The target was a HEPN domain protein from Methanococcus voltae, possibly represented here by a single domain, and the binder was a helical miniprotein of 72 residues. The structures and binding effects described below were all computed, and none was measured in a laboratory.

Target sequence: MMFMITNYFDNEKELNYKLRKYKREKVIGKFSNAKTLVGAHIEKTNHNLEFVNHLMEDEDSEFNDWKITGLYYAVYHASLALVCLKGYISKNHTATLLFLIKYYSDKLNSDDIYFIDELALNKEDLLFYADLKAERQKASYSTTLNFSNKTVEELRFKSLEYINKVEEIIENSKKVSNNLIK

Starting binder sequence: MKEKLLKFGEEYGEENEDFSEEIYKEFIELVAQGGDNGYDEEEFIEDVKELAKDYADEEPKFFEEVMEIVEQ

Co-folded model of the target and the binder:
Amino acid sequence: MMFMITNYFDNEKELNYKLRKYKREKVIGKFSNAKTLVGAHIEKTNHNLEFVNHLMEDEDSEFNDWKITGLYYAVYHASLALVCLKGYISKNHTATLLFLIKYYSDKLNSDDIYFIDELALNKEDLLFYADLKAERQKASYSTTLNFSNKTVEELRFKSLEYINKVEEIIENSKKVSNNLIK
Amino acid sequence: MKEKLLKFGEEYGEENEDFSEEIYKEFIELVAQGGDNGYDEEEFIEDVKELAKDYADEEPKFFEEVMEIVEQ
Repeated sequence: MMFMITNYFDNEKELNYKLRKYKREKVIGKFSNAKTLVGAHIEKTNHNLEFVNHLMEDEDSEFNDWKITGLYYAVYHASLALVCLKGYISKNHTATLLFLIKYYSDKLNSDDIYFIDELALNKEDLLFYADLKAERQKASYSTTLNFSNKTVEELRFKSLEYINKVEEIIENSKKVSNNLIK
Repeated sequence: MKEKLLKFGEEYGEENEDFSEEIYKEFIELVAQGGDNGYDEEEFIEDVKELAKDYADEEPKFFEEVMEIVEQ
């Protein structure tokens, strides 16, 4: 049976096992200053969105792969902000998504996690194609290397929806902390 | 707490021949990380509880004894 990361929503024991392993391996770690990095990650999210927005002003589809790469980094840094909000640091994509499933399942659903993973796969296809060109190898990648403007617009819309959701989670965390102090 | 849990795990594995080697290995590896930099005592205890709860169906006696140690 092929593994899909969203299967962890239905397999709590395996999720917990994988996250305990990531903690032992220091891929995920708790650091006393992690919460101070939330703002820095959101700044990186916004910088990547600005980059994509500038590229979108040119209706030429030549750089649609770079637009998707920029959307991925914007979404990934937003995800790292959520990890930091819980007092943790994460060093890789899979560990980050498992952390979100474990600790944010009340606010994020399988469509959110699937979307982040979909963006990552599109980015990896770009990097693989560039390597083949550098070695003068020709491959038939027509379905994954020519992203339509419509596809980019749809991915951008979903990215903004996700990022808005992240920002709401962060903002609501501030309100809860203030109420508990009162 | 690390020392208590290590001693328990080793003794339990010796005294309970049917205890899963996979669960034993995972438990010992987790407990060995106790006291590491950035791994505070509260988080460590919660991770130990989680491991025990995850295996409570397969190893109910192990689960109960771990919970007795960490909840004292």

The site was strongly basic. It comprised the target's helical residues Lys13, Asn16, Tyr17, Arg20, Lys23, Arg24 and Lys102, the loop residue Lys26, and the strand residues Gly29, Lys30 and Tyr88. The binder faced it with its second and third helices and the loop between them. Each variant was built on, and compared with, the best design so far, termed the reference.

## Variant 1: Glu50Ala

Glu50, in the binder's third helix, lay against target Asn16 and formed salt bridges with Arg20 and Lys102. With alanine in its place, the modelled interface deteriorated sharply. No reliable binding mode emerged, probably because a methyl group could neither reach nor neutralise those basic side chains.

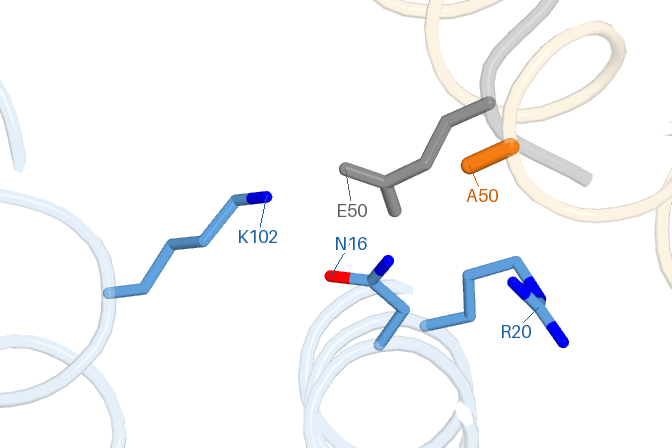
Glu50Ala with target Asn16, Arg20 and Lys102, showing the old side chain in gray, the new one in orange and target residues in blue. The close-ups each come from a single predicted structure, whose polar contacts are dashed; only those that persist from model to model count as bonds in the text.

## Variant 2: Asp47Gln/Asp54Glu

In the same helix, Asp47 paired with target Lys23. Asp54 touched target Lys13, made a backbone hydrogen bond with it, hydrogen-bonded to Asn16 and paired with Arg20. The Asp47Gln/Asp54Glu variant was expected to be a much weaker binder. Its placement was uncertain, and either the lost charge at 47 or the added length at 54 could have been responsible.

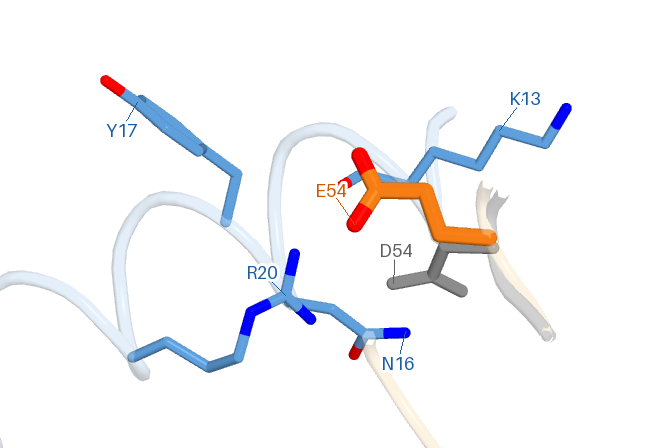
Asp54Glu, laid onto the earlier design's pose, with target Lys13, Asn16, Tyr17 and Arg20.

## Variant 3: Glu43Asp

Glu43, early in the third helix, formed a salt bridge with target Lys23, touched Lys30 and Tyr88, and hydrogen-bonded to the tyrosine. Shortening it to aspartate was predicted to be harmless, though no improvement. Asp43 gave up Lys23 and Tyr88 but paired with Lys30, so one ionic partner seemed to compensate for another.

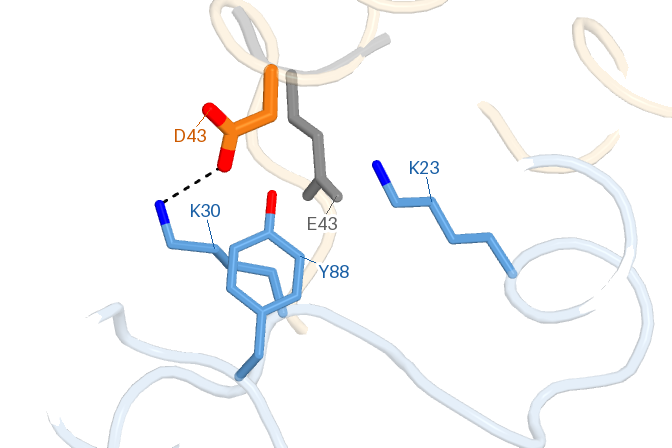
Glu43Asp with target Lys23, Lys30 and Tyr88.

## Variant 4: Gln33Ala

Gln33, in the binder's second helix, rested against target Arg24. The predicted effect of alanine here was strongly positive, and the variant became the reference. Ala33 still touched Arg24, while binder Glu43 settled against target Lys23 and binder Asp47 against target Arg20. A smaller, helix-favoring side chain may have let the binder sit closer.

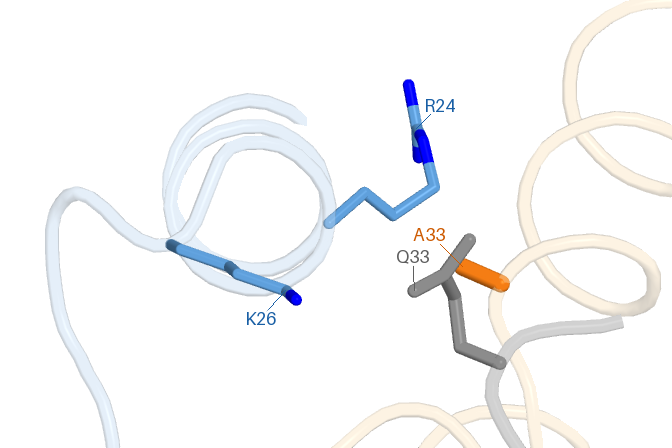
Gln33Ala with target Arg24 and Lys26.

## Variant 5: Glu50Asn

Asparagine, polar but neutral, replaced the glutamate that contacted target Asn16, Arg20 and Lys102. This variant was predicted to bind far more weakly. As with alanine, the binder found no dependable position, suggesting that a short amide could not stand in for a long acidic side chain.

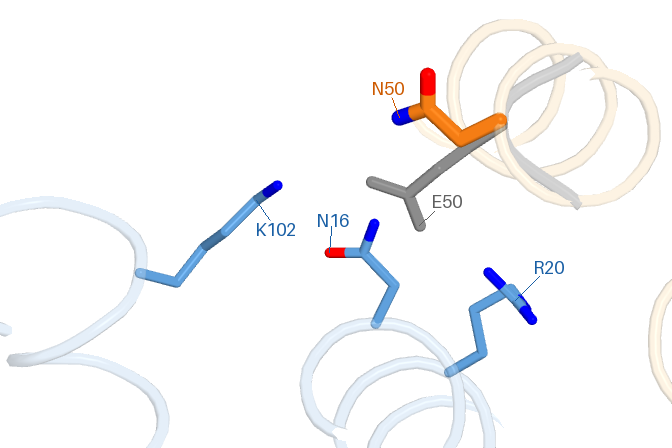
Glu50Asn with target Asn16, Arg20 and Lys102.

## Variant 6: Asp54Leu

Asp54, which engaged target Lys13, Asn16 and Arg20, was exchanged for leucine. The substitution was predicted to be very harmful, and the complex could not be modelled with confidence. Leucine has a similar branched shape but no charge or side-chain hydrogen bonding, which probably left the target's polar groups without a partner.

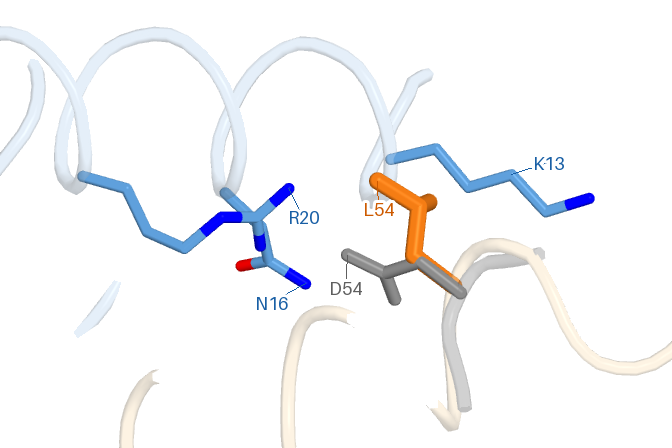
Asp54Leu, laid onto the earlier design's pose, with target Lys13, Asn16 and Arg20.

## Variant 7: Ala33Lys/Asp54Asn

Lysine replaced Ala33 beside target Arg24, and asparagine replaced Asp54 amid target Lys13, Asn16 and Arg20. The modelled interface deteriorated severely, leaving no credible binding mode. Both substitutions made the binder more positive opposite a basic surface, and their effects could not be separated.

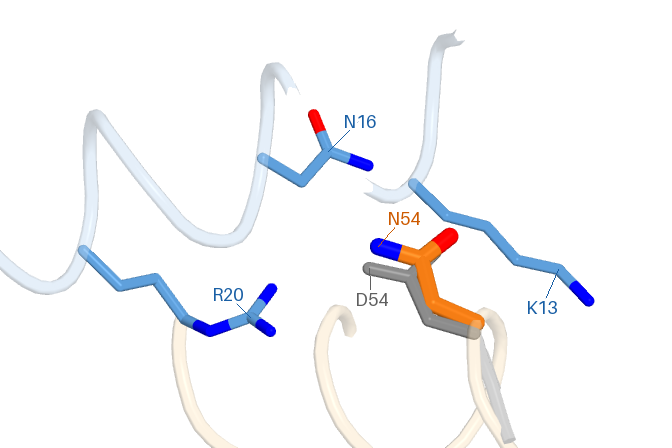
Asp54Asn, laid onto the earlier design's pose, with target Lys13, Asn16 and Arg20.

## Variant 8: Glu29Ala/Asn37Asp

Glu29, in the second helix, leaned on target Arg24 and formed a salt bridge with it, while Asn37, in the loop, only grazed target Lys26. The Glu29Ala/Asn37Asp variant was expected to be a stronger binder, and both substitutions were carried forward. Ala29 still touched Arg24, Asp37 remained marginal, and binder Gly38 gained a backbone-to-backbone hydrogen bond with target Lys30. Better seating of the loop may have outweighed the lost salt bridge, although neither substitution could be credited alone.

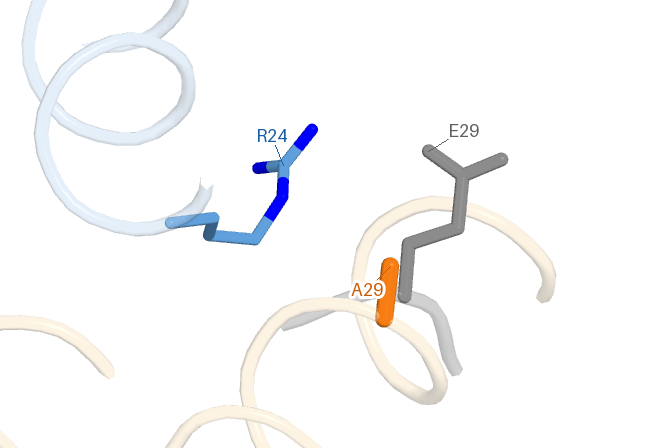
Glu29Ala with target Arg24.

## Variant 9: Leu30Ile

Binder Leu30, in the second helix, lay against target Arg24. Its isomer isoleucine was predicted to be helpful and entered the reference. Ile30 only brushed target Arg20 and Arg24, but binder Glu26 now paired with Arg24 and binder Tyr39 rested against it. Binder Glu42 gained a salt bridge with target Lys30 as Glu43 lost contact with that lysine. The benefit seemed indirect, with the altered branching perhaps freeing Arg24 for other partners.

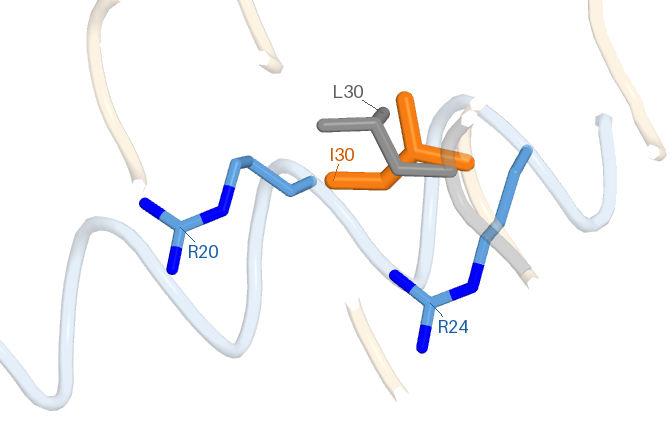
Leu30Ile with target Arg20 and Arg24.

## Variant 10: Glu43Asp/Tyr55Trp

Glu43 engaged target Lys23 and Tyr88, whereas Tyr55, further along the third helix, had no stable target contact. The predicted effect of Glu43Asp/Tyr55Trp was neutral, and the reference was kept. Trp55 reached target Lys13, Asp43 merely skimmed target Lys30, and the backbone hydrogen bond from binder Gly38 disappeared. The gain and the losses may have cancelled.

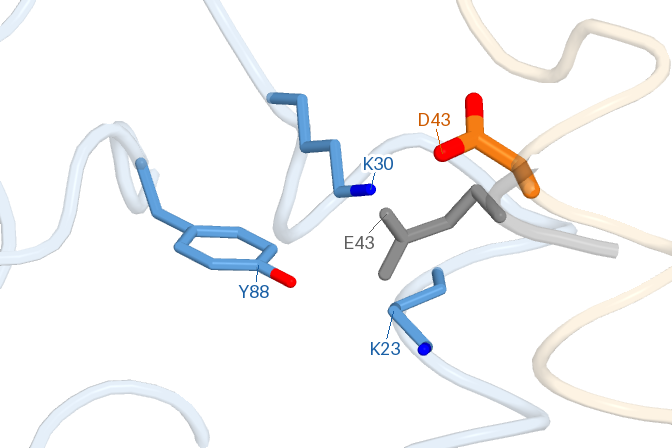
Glu43Asp with target Lys23, Lys30 and Tyr88.

## Variant 11: Glu26Leu/Asp54Asn

Binder Glu26, in the second helix, touched target Tyr17 and paired with Arg20 and Arg24, while Asp54 bridged target Lys13, Asn16 and Arg20. With leucine and asparagine in their respective places, the design was predicted to bind much more weakly. It could not be positioned reliably, perhaps because both substitutions withdrew negative charge from around Arg20.

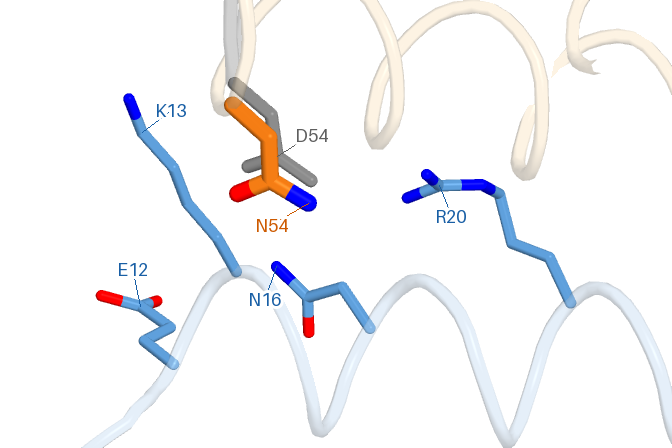
Asp54Asn, laid onto the earlier design's pose, with target Glu12, Lys13, Asn16 and Arg20.

## Variant 12: Lys53Glu/Glu65Arg

These substitutions reversed the charges of Lys53 and Glu65, in the binder's third and fourth helices, neither of which had a lasting target contact. The modelled interface was essentially unchanged, and the reference stood. The new side chains also stayed clear of the target, which probably explained their lack of effect.

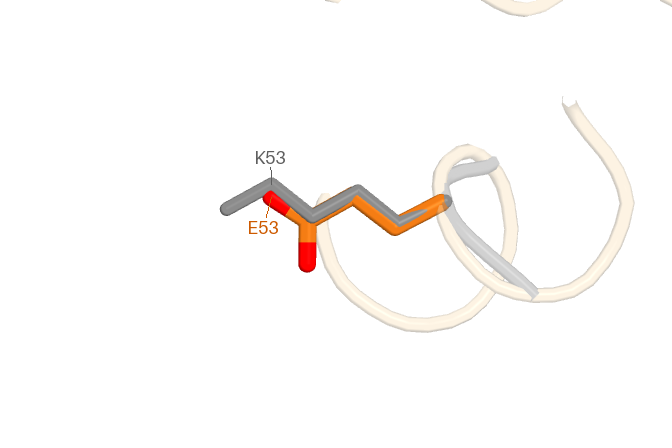
Lys53Glu, with no target residue close enough to be drawn.

## Variant 13: Ala29Ser/Asp54Asn

Serine replaced Ala29 against target Arg24, and asparagine replaced Asp54 against target Lys13, Asn16 and Arg20. The predicted effect was strongly negative, with no trustworthy binding mode. Asp54Asn had now accompanied a large loss with different partner substitutions, making the missing carboxylate the likeliest cause, although it was never tested alone.

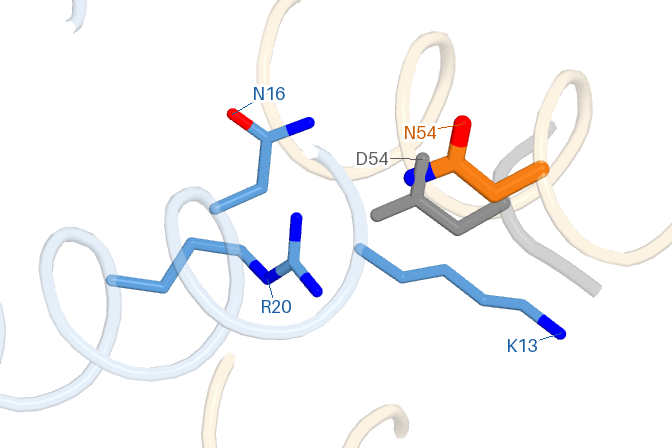
Asp54Asn with target Lys13, Asn16 and Arg20.

## Variant 14: Tyr39Trp

Tyr39, in the binder's loop, lay against target Lys23 and Arg24. Enlarging it to tryptophan was predicted to be very harmful. Trp39 held no stable target contact, binder Asp36 lost its salt bridge with target Lys26, and binder Gly38 and Glu42 let go of target Lys30. New contacts from binder Ile30 and Glu43 did not compensate. The larger ring probably failed to fit and displaced the loop.

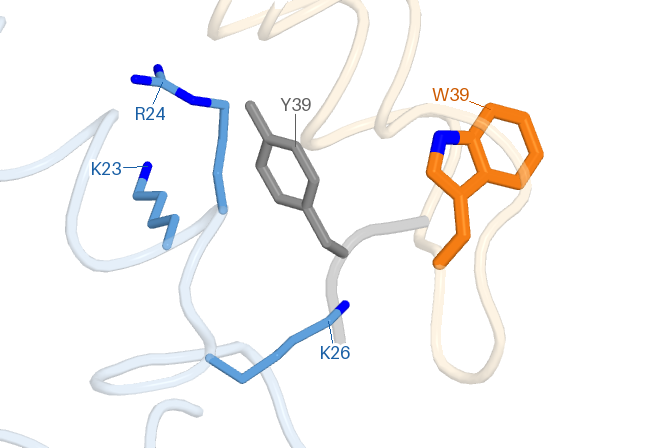
Tyr39Trp with target Lys23, Arg24 and Lys26.

## Variant 15: Ala33Gln/Asp47Tyr

Ala33, beside target Arg24, reverted to glutamine, and tyrosine replaced Asp47, which touched target Arg20 and paired with Lys23. The modelled interface deteriorated greatly. Gln33 hydrogen-bonded to the backbone of Arg24 and Tyr47 lay along Arg20 and Lys23, but the salt bridge at 47 was gone, as were the contacts of binder Ala29, Asp36 and Gly38. Added bulk may have pushed the loop away. The reversion undid an earlier gain, so the tyrosine's share of the loss was unclear.

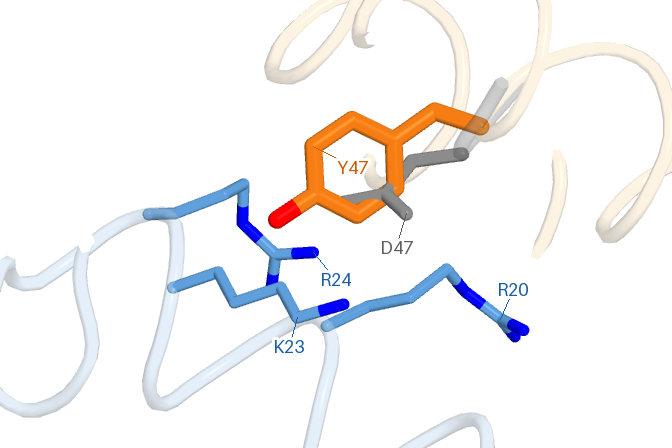
Asp47Tyr with target Arg20, Lys23 and Arg24.

## Variant 16: Glu26Asp

Binder Glu26, which contacted target Tyr17, Arg20 and Arg24, was shortened to aspartate. The variant was expected to be a weaker binder. Asp26 kept the same partners, so the contacts did not explain the loss; poorer geometry or aspartate's lower helix propensity may have contributed.

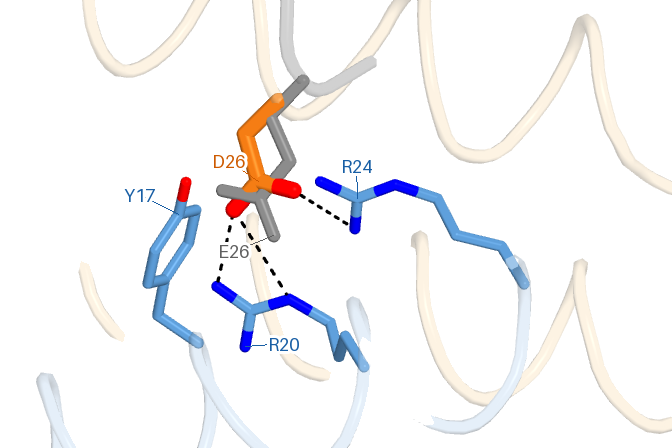
Glu26Asp with target Tyr17, Arg20 and Arg24.

## Variant 17: Phe63Tyr

Phe63, in the binder's fourth helix, had no persistent contact with the target. Tyrosine there was predicted to make little difference and was not retained. It too stayed away from the target, presumably leaving its hydroxyl with nothing to contribute to the interface.

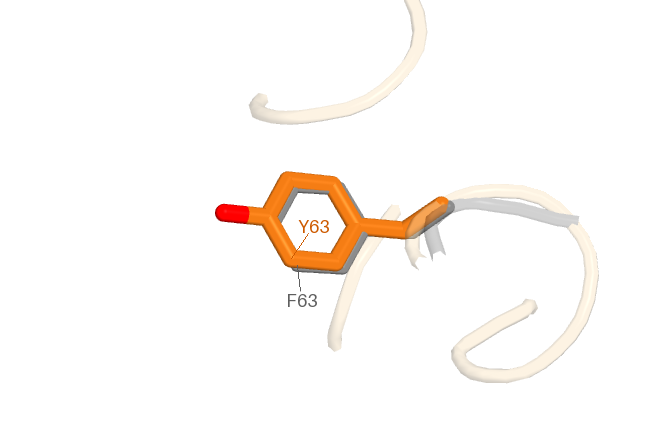
Phe63Tyr, with no target residue close enough to be drawn.

## Variant 18: Glu50Asp/Asp54Glu

Glu50, facing target Asn16, Arg20 and Lys102, exchanged side chains with Asp54, facing target Lys13, Asn16 and Arg20. This design was predicted to bind far more weakly. Glu54 preserved most of the old interactions, but Asp50 made only glancing contact with Arg20. Since charge was conserved, lost reach at 50 was a plausible cause, though a cost from Glu54 could not be excluded.

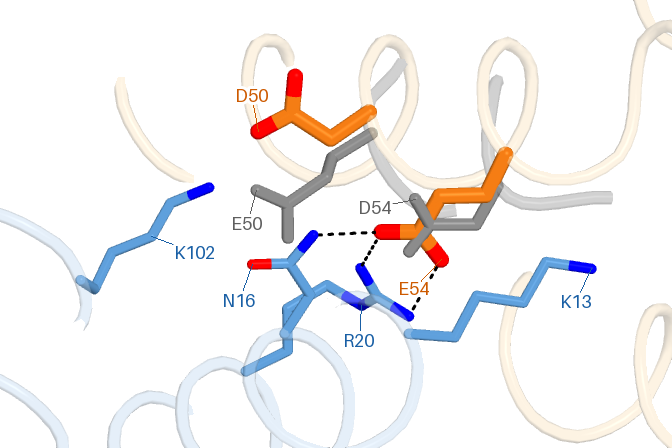
Glu50Asp and Asp54Glu with target Lys13, Asn16, Arg20 and Lys102.

## The final design and the preferences of the site

The best design was variant 9, which carried Glu29Ala/Leu30Ile/Gln33Ala/Asn37Asp. Its interface was modelled with confidence, and it was predicted to bind far more tightly than the starting design.

Final binder sequence: MKEKLLKFGEEYGEENEDFSEEIYKEFIAIVAAGGDDGYDEEEFIEDVKELAKDYADEEPKFFEEVMEIVEQ

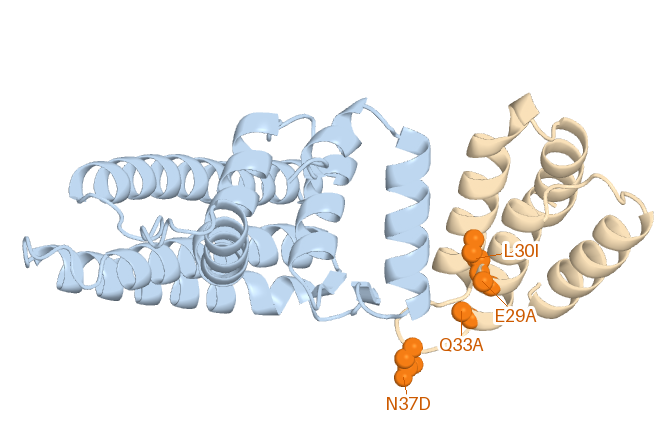
The whole final complex, with the target in pale blue, the binder in pale orange and side chains that differ from the start as orange spheres.

The predictions favored acidic side chains of particular lengths around target Arg20: glutamate at binder position 50, reaching Lys102; aspartate at 54, beside Lys13 and Asn16; and glutamate at 26, shared with Arg24. Binder Asp47 and Glu43 met target Lys23, and binder Glu58 met target Lys13. Position 43 tolerated aspartate, while 47 was never varied alone.

Opposite target Arg24, the predictions favored compact nonpolar residues: alanine at binder position 33, isoleucine at 30 and, on less direct evidence, alanine at 29. They also favored tyrosine at 39, in a loop that placed binder Asp36 against target Lys26 and binder Gly38, Asp40 and nearby Glu42 against target Lys30. They argued against neutralising binder positions 50 or 54, shortening the glutamates at 26 or 50, and adding bulk at 33 or 39, while the substitutions tried away from the interface offered no predicted gain.